# Mutating a nanobody against a DZANK-type domain

The target is a DZANK-type domain-containing protein from a Chloroflexota bacterium.

Target sequence: MQTCTICNALSPDTATHCVNCQSDLREYSSTSVALKRFRSNPRVKYVRITVAHNCCPACREREGAYSKDDAPRLPVEGCSSQHGCRCFYQPFLEDLYP

Starting nanobody, numbered sequentially along the chain: QVQLVESGGGLVQAGDSLRLSCAASGRTSRYYYMGWFRQALGKEREFVAVIFMSSGSTYYTDSVKGRFTISRDNAKNTVYLQMNSLKPEDTAVYYCARAKLFIRSGYELEFKYDYWGQGTQVTVSS

The two are predicted to dock like this:
């Protein structure tokens, strides 16, 4: 499910626009706003995609860390979870040693 | 479920160029790093270069910067290493690998390499 940051309504993972206010979810979903915020913060170097314990195979594939500019978008395309994608971003500040 | 096959190795003279290929088959994904390691006789395997298959972001070890270029072709699930201005110290078995980046203990980044190729020999004579 996608949360609209304009009106707080939930929309399906496949929706491009909020079912309630018709805002563009690629810009205004909670995951899209979070990723934009992390990418604009110069102290954030990496983001982690955290998956649900019982996530689908598509979500499991996306689990891991990425440079902030390399992170795939959420919701995960092709997610087969019964209640939709539950993945979220976590920011990591400063350099982490590989 | 993933197989990596290197090709393009051989014997060349110092200063020559060589292009390595690594073809991935099976259950592939763009959300992995693909890259190259090398192991010279009697030495530890060392990192050479990686590329993130989705974005094309690259990273190189210092000794090859400006001489080696990693690239990918996602339609073919293939990664290339263009090696220019080869030196005798580049002589090694070159291995293709697939990696995912994880955060260990919440704070440390770690590459986990889940598949390796069999290697291709590159020999650079002086």
């Amino acid at each position: 499910m996608q949360t609209c940051t304009i009106c707080n309504a939930l929309s399906p993972d496949t929706a491009t626009h909020c079912v309630n206010c018709q805002s563009d979810l690629r810009e205004y979903s909670s995951t899209s706003v979070a990723l934009k915020r992390f990418r604009s913060n110069p102290r954030v170097k990496y983001v982690r995609i955290t998956v649900a314990h019982n996530c689908c195979p598509a979500c499991r594939e996306r689990e891991g860390a990425y440079s902030k500019d390399d992170a795939p978008r959420l919701p995960v395309e092709g997610c087969s979870s019964q209640h939709g994608c539950r993945c979220f971003y976590q920011p990591f500040l400063e350099d982490l040693y590989p | 479920q993933v197989q990596l096959v290197e090709s393009g190795g051989g014997l060349v003279q110092a200063g020559d160029s060589l292009r390595l290929s690594c073809a991935a088959s099976g259950r592939t994904s763009r959300y992995y790093y693909m890259g190259w390691f090398r192991q010279a006789l009697g030495k530890e395997r060392e990192f050479v270069a990686v590329i993130f298959m989705s974005s094309g972001s690259t990273y190189y070890t210092d000794s090859v910067k400006g001489r080696f270029t990693i690239s990918r072709d996602n339609a073919k699930n293939t990664v290339y290493l263009q090696m220019n201005s080869l030196k005798p110290e580049d002589t090694a078995v070159y291995y293709c690998a697939r990696a995912k980046l994880f955060i260990r203990s919440g704070y440390e980044l770690e590459f986990k390499y889940d598949y390796w190729g069999q290697g291709t020999q590159v020999t650079v004579s002086s």

All structures and outcomes here come from computation, and none has been measured.

## L101V

Binder L101, in CDR3, rests against target Y46 and A65 and shares a backbone hydrogen bond with A65. How does L101V compare with the starting design?

It is predicted to underperform, and like every losing variant it is dropped. No reliable bound structure emerges, but the shorter valine may fit less well with the binder as it stands.

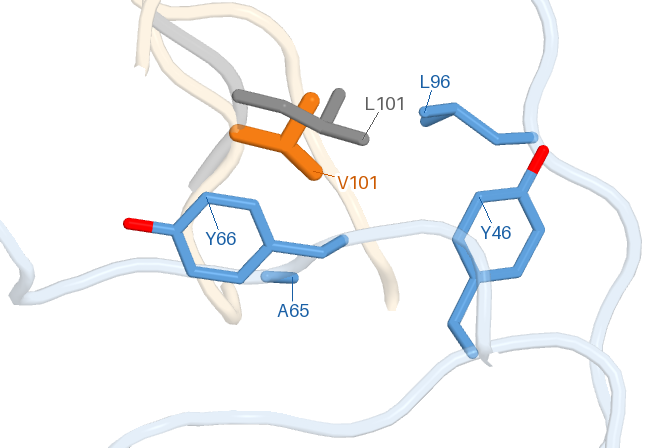
L101V near target Y46, A65, Y66 and L96, with the old side chain gray, the new one orange and target residues blue. In every panel, a dashed line is a polar contact in that particular model; the description keeps to bonds found in a majority of the models.

## G106A+L109M

In CDR3, G106 grazes target F92, while L109 lies against target Y46 and L96. Is G106A+L109M affinity-enhancing, affinity-reducing or neutral?

Affinity-reducing, by prediction, with the new contacts uncertain. Alanine might restrict the loop, or methionine might fit less snugly than leucine.

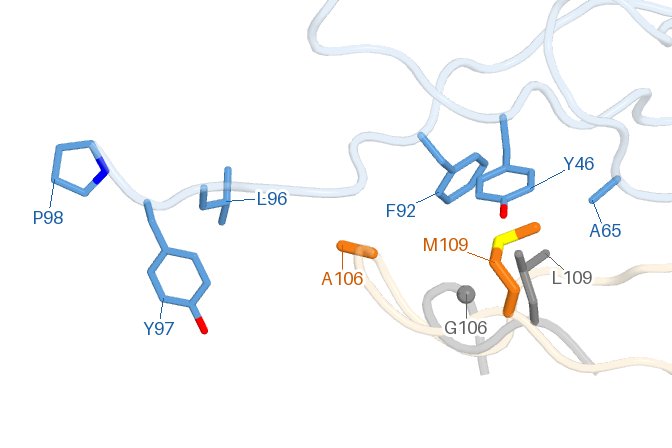
G106A+L109M near target Y46, F92 and L96.

## F102Y+L109F

CDR3 residue F102 sits on target G64, and L109 on target Y46 and L96. If we swap in F102Y+L109F, does the binder hold on any differently?

Yes, it is expected to lose hold. Both side chains grow, so crowding is plausible, but the model cannot place the binder reliably and neither mutation can be singled out.

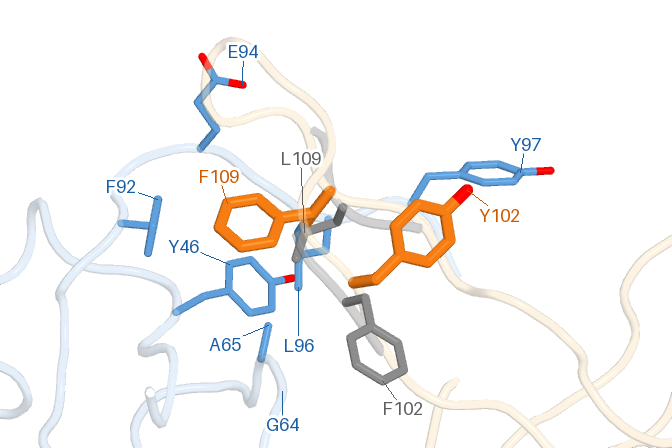
F102Y+L109F near target Y46, G64 and L96.

## S57Y+L109E

S57, in CDR2, hydrogen-bonds to target D70, and binder L109 touches target Y46 and L96. How does S57Y+L109E change binding?

It erodes predicted binding and leaves the geometry unsettled. Tyrosine may be too long to keep serine's bond, and glutamate would bring a charge to a greasy patch.

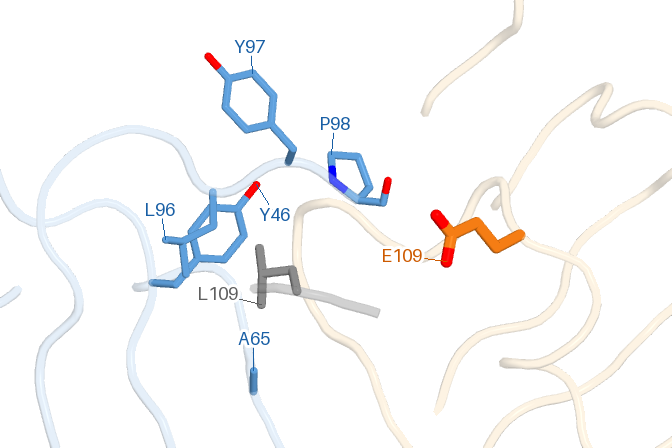
L109E near target Y46 and L96, with the variant overlaid on the earlier design's pose.

## E108D

E108, in CDR3, makes no lasting contact with the target. Is E108D worth synthesizing if we want tighter binding?

No, it is predicted to bind worse, with no dependable placement on the target. The contacts do not explain this loss.

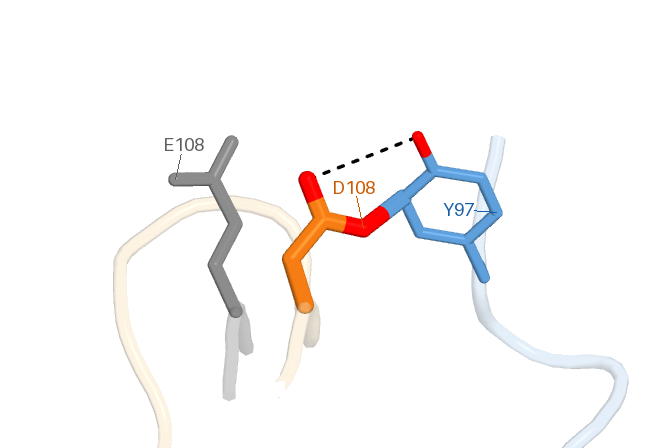
E108D shown with target Y97.

## Y33F+L101Q

Y33, in CDR1, brushes target D70, while binder L101 meets target Y46 and A65. How does Y33F+L101Q fare against the best design so far, still the starting sequence?

It falls short in the prediction, which gives no clear structure. Polar glutamine may suit those nonpolar neighbours poorly, though losing the binder's Y33 hydroxyl could also matter.

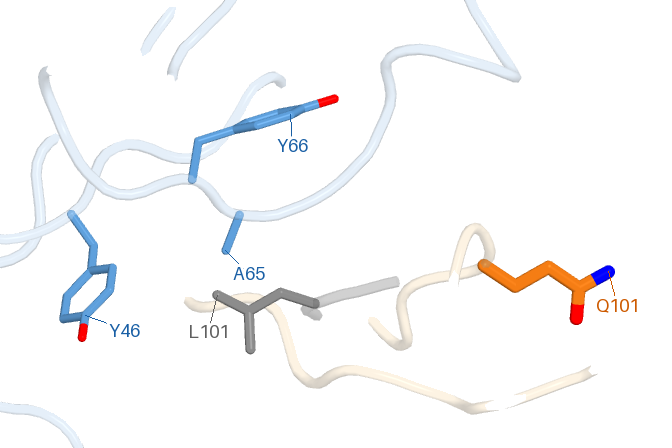
L101Q near target Y46, A65 and Y66, with the variant overlaid on the earlier design's pose.

## Y107H+F111W

In CDR3, Y107 skims target F92 and L96, and F111 just reaches target P98. Does Y107H+F111W enhance affinity, reduce it or leave it alone?

It enhances predicted affinity, and both mutations are kept. H107 settles against target F92, while W111 lies on target Y97 and P98 and hydrogen-bonds to the Y97 backbone. Tryptophan offers a broader ring and an NH donor that phenylalanine lacks, which may help, though either mutation could account for the gain.

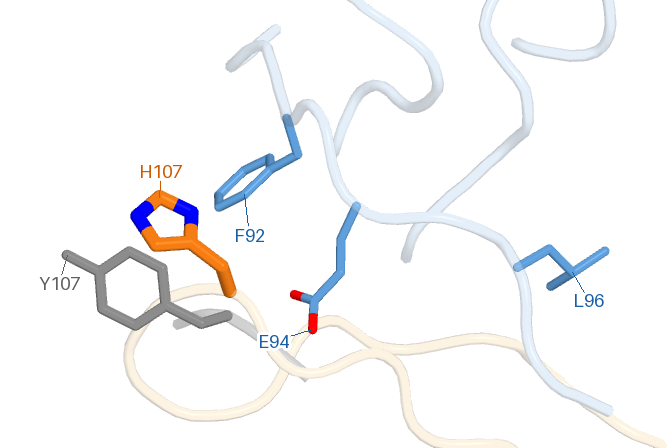
Y107H near target F92, E94 and L96.

## F52L+L101T

F52, in CDR2, presses on target Y66 and D70. Binder L101 now touches target A65 and L96 and retains its backbone bond. With F52L+L101T, does the grip change?

Yes, the computed hold is far weaker, and the binder's position is unclear. Both side chains shrink and threonine adds polarity, so either site might lose nonpolar contact.

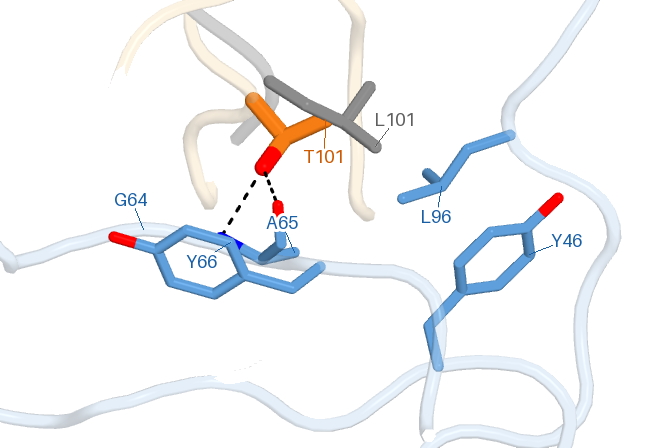
L101T near target Y46, A65 and L96.

## H107Q+L109D

Binder H107 leans on target F92, and L109 on target Y46 and L96. What does H107Q+L109D do to binding?

It sharply erodes predicted binding, leaving no trustworthy structure. Stripping water from a charged aspartate beside nonpolar residues is a likely cost, and losing the histidine ring may add to it.

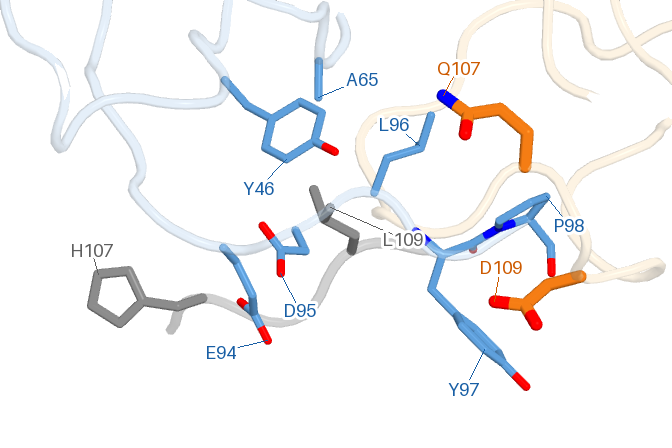
H107Q+L109D near target Y46, E94 and L96, with the variant overlaid on the earlier design's pose.

## Y31N

Y31, in CDR1, lies against target R62 and P72. Is Y31N worth making for a tighter binder?

No, it is expected to bind worse. Its contacts are unresolved, but small, polar asparagine probably cannot replace the flat surface that a ring offers arginine and proline.

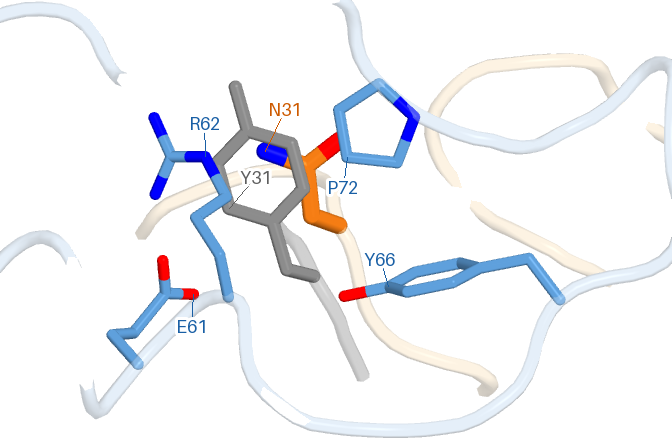
Y31N near target E61, R62, Y66 and P72.

## S57Y

Binder S57 still hydrogen-bonds to target D70. How does S57Y alone compare with the best design so far?

It is predicted to underperform by a wide margin, with no convincing bound arrangement. Serine's short reach seems suited to the carboxylate, whereas tyrosine carries its hydroxyl beyond a bulky ring.

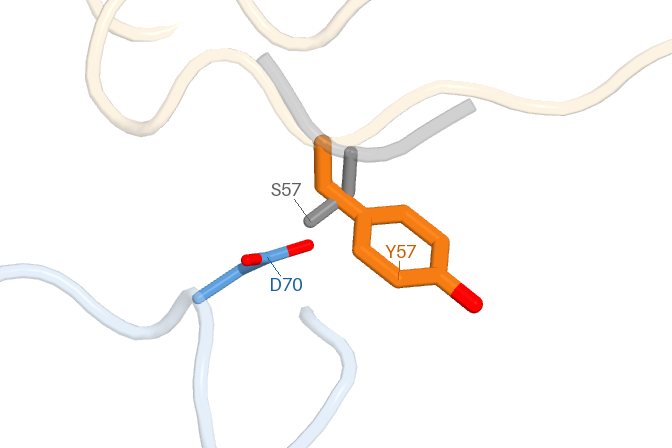
S57Y near target D70.

## I103Y

I103, in CDR3, nestles among target R48, A65 and F92, and its backbone hydrogen-bonds to R48. Should we class I103Y as affinity-enhancing, affinity-reducing or neutral?

Strongly affinity-reducing, in the prediction. The new contacts cannot be trusted, but a long, rigid tyrosine may not fit where compact isoleucine does.

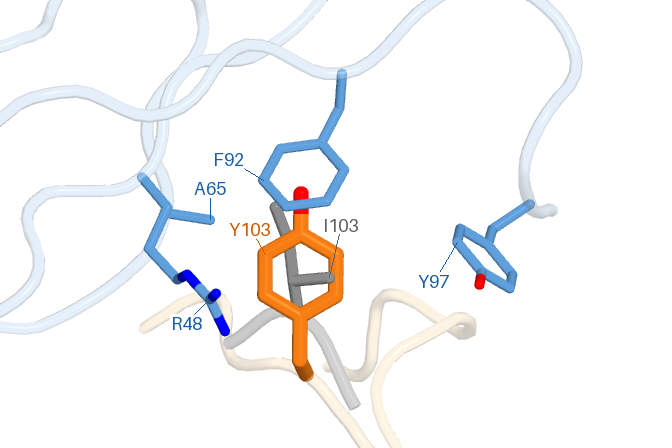
I103Y near target R48, A65, F92 and Y97.

## W111E

Binder W111 covers target Y97 and P98 and bonds to the Y97 backbone. If we swap in W111E, does the binder hold on differently?

Yes, its predicted hold is much weaker, and it finds no definite position. Glutamate has neither the ring nor the hydrogen-bond donor, which suggests that tryptophan's contacts matter here.

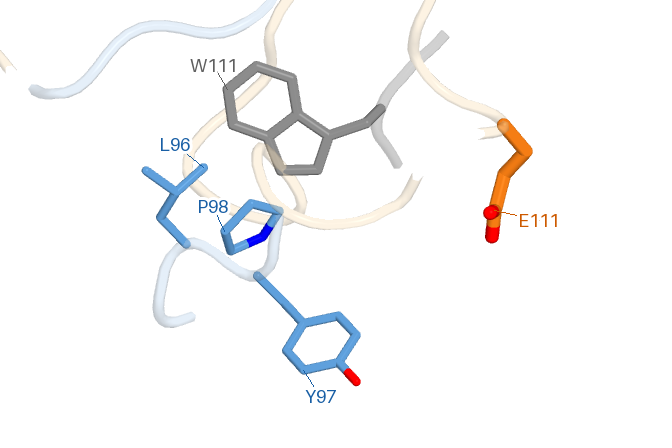
W111E near target L96, Y97 and P98, with the variant overlaid on the earlier design's pose.

## F52L+Y59M

In CDR2, F52 contacts target Y66 and D70, and Y59 contacts target L96. How does F52L+Y59M change binding?

It boosts predicted binding, and both mutations are carried forward. L52 stays against target D70, while M59 meets target P98. Elsewhere, binder Y31 gains a hydrogen bond to target R62, framework F47 reaches target Y97, and binder S55 presses on target D70. Binder F102 and I103 lose touch with target G64 and A65, respectively.

Removing two rings may let the binder settle differently. F52L also appeared in the much poorer F52L+L101T, so that loss may reflect its partner.

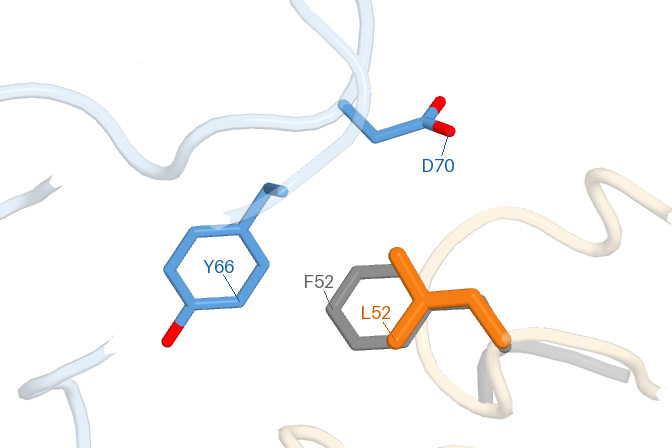
F52L near target Y66 and D70.

## L101V

Binder L101 sits against target Y46 and A65, with its backbone bonded to A65. Is L101V worth synthesizing in the best design so far?

Yes, likely so: predicted binding improves, and the mutation stays. V101 keeps both interactions with target A65 but lets go of Y46. Binder S29 gains packing against target E61, and binder L109 loses it against target L96.

This same mutation hurt the starting design. The intervening changes may have shifted the interface to favor a shorter side chain.

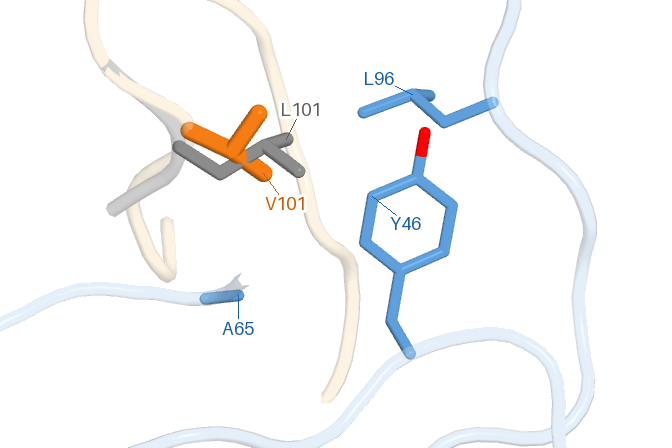
L101V near target Y46, A65 and L96.

## F102M

Binder F102 now has no consistent partner on the target. How does F102M compare with the best design so far?

It is predicted to outperform it, and is retained. M102 lies against target E63, perhaps because flexible methionine can reach a surface that the rigid ring misses.

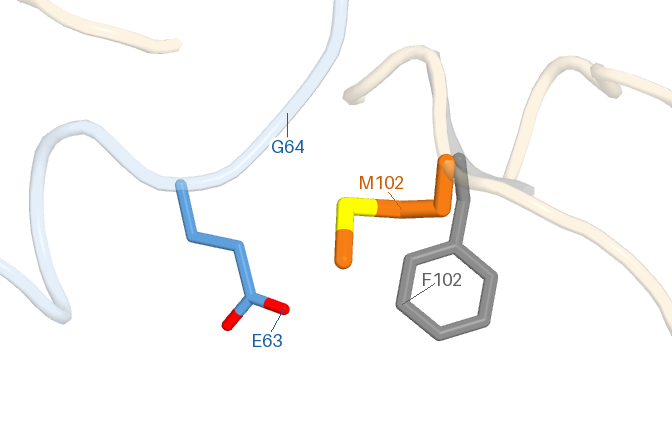
F102M near target E63 and G64.

## V101A

In the current model, binder V101 touches target Y46 as well as A65, and keeps its backbone bond. Is V101A affinity-enhancing, affinity-reducing or neutral?

Affinity-reducing, as computed. A101 preserves the interactions with target A65 but loses Y46. Binder W111 regains packing and a backbone hydrogen bond with target Y97, yet that apparently cannot make up for so small a side chain at 101.

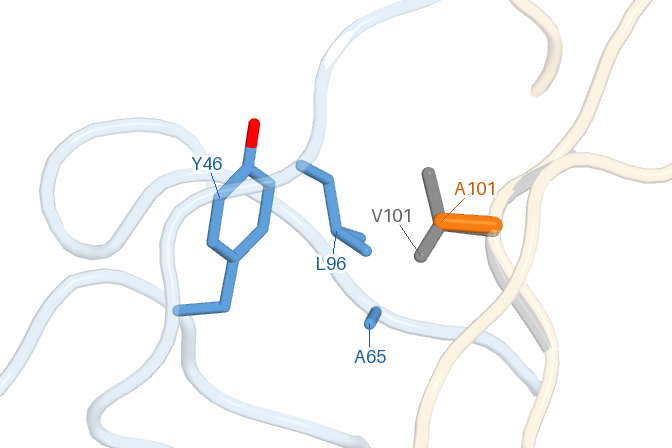
V101A near target Y46, A65 and L96.

## S29R+S55N

S29 in CDR1 and S55 in CDR2 touch and hydrogen-bond to target E61 and D70, respectively. Is S29R+S55N worth making for tighter binding?

No, it is predicted to bind worse. R29 still touches target E61 but loses the hydrogen bond, despite their opposite charges. N55 keeps its bond to target D70 but loses the packing, and binder L52 loses a contact with target Y66. The small serines probably fit these acids more closely, though the two effects cannot be separated.

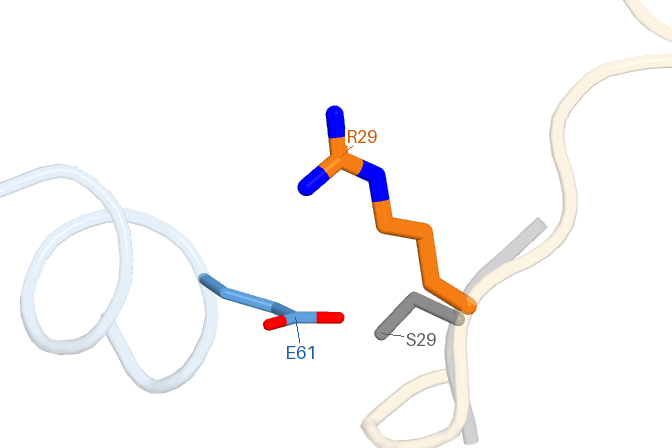
S29R near target E61.

## What this target wants from a binder

The best design overall carries F52L+Y59M+L101V+F102M+Y107H+F111W. Its interface is confidently modelled, and it is predicted to bind far better than the start.

Final sequence: QVQLVESGGGLVQAGDSLRLSCAASGRTSRYYYMGWFRQALGKEREFVAVILMSSGSTMYTDSVKGRFTISRDNAKNTVYLQMNSLKPEDTAVYYCARAKVMIRSGHELEWKYDYWGQGTQVTVSS

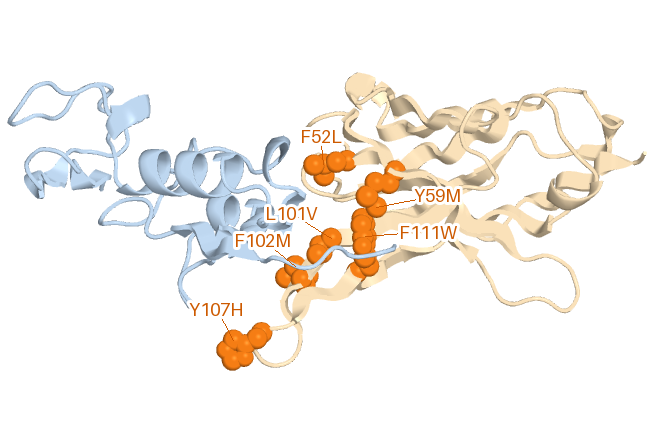
The final complex, with the target pale blue, the binder pale orange and side chains that differ from the start as orange spheres.

The predictions favor nonpolar CDR3 side chains of well-matched size. Binder V101 pairs its backbone with target A65 and touches target Y46, I103 rests on target R48, and L109 covers target Y46, A65, F92 and L96. Flexible M102 suits the surface at target E63. Around target L96, Y97 and P98, the models favor a broad ring at binder 111, supported by binder F47 and M59 and a hydrogen bond from framework T61.

On the polar side, they favor small hydrogen-bond donors: binder S29 for target E61, and binder S55 and S57 for target D70. Binder Y31 supplies a ring for target R62 and P72, while leucine suffices at 52 against target Y66 and D70.

They disfavor tyrosine at binder 57 or 103, asparagine at 31, alanine at 101, aspartate at 108 and glutamate at 111. Replacing L109 or making 101 polar also fares poorly, though only paired mutations test this. Finally, valine at 101 is favored only after other changes, so a mutation that loses in one design can merit another try in a later one.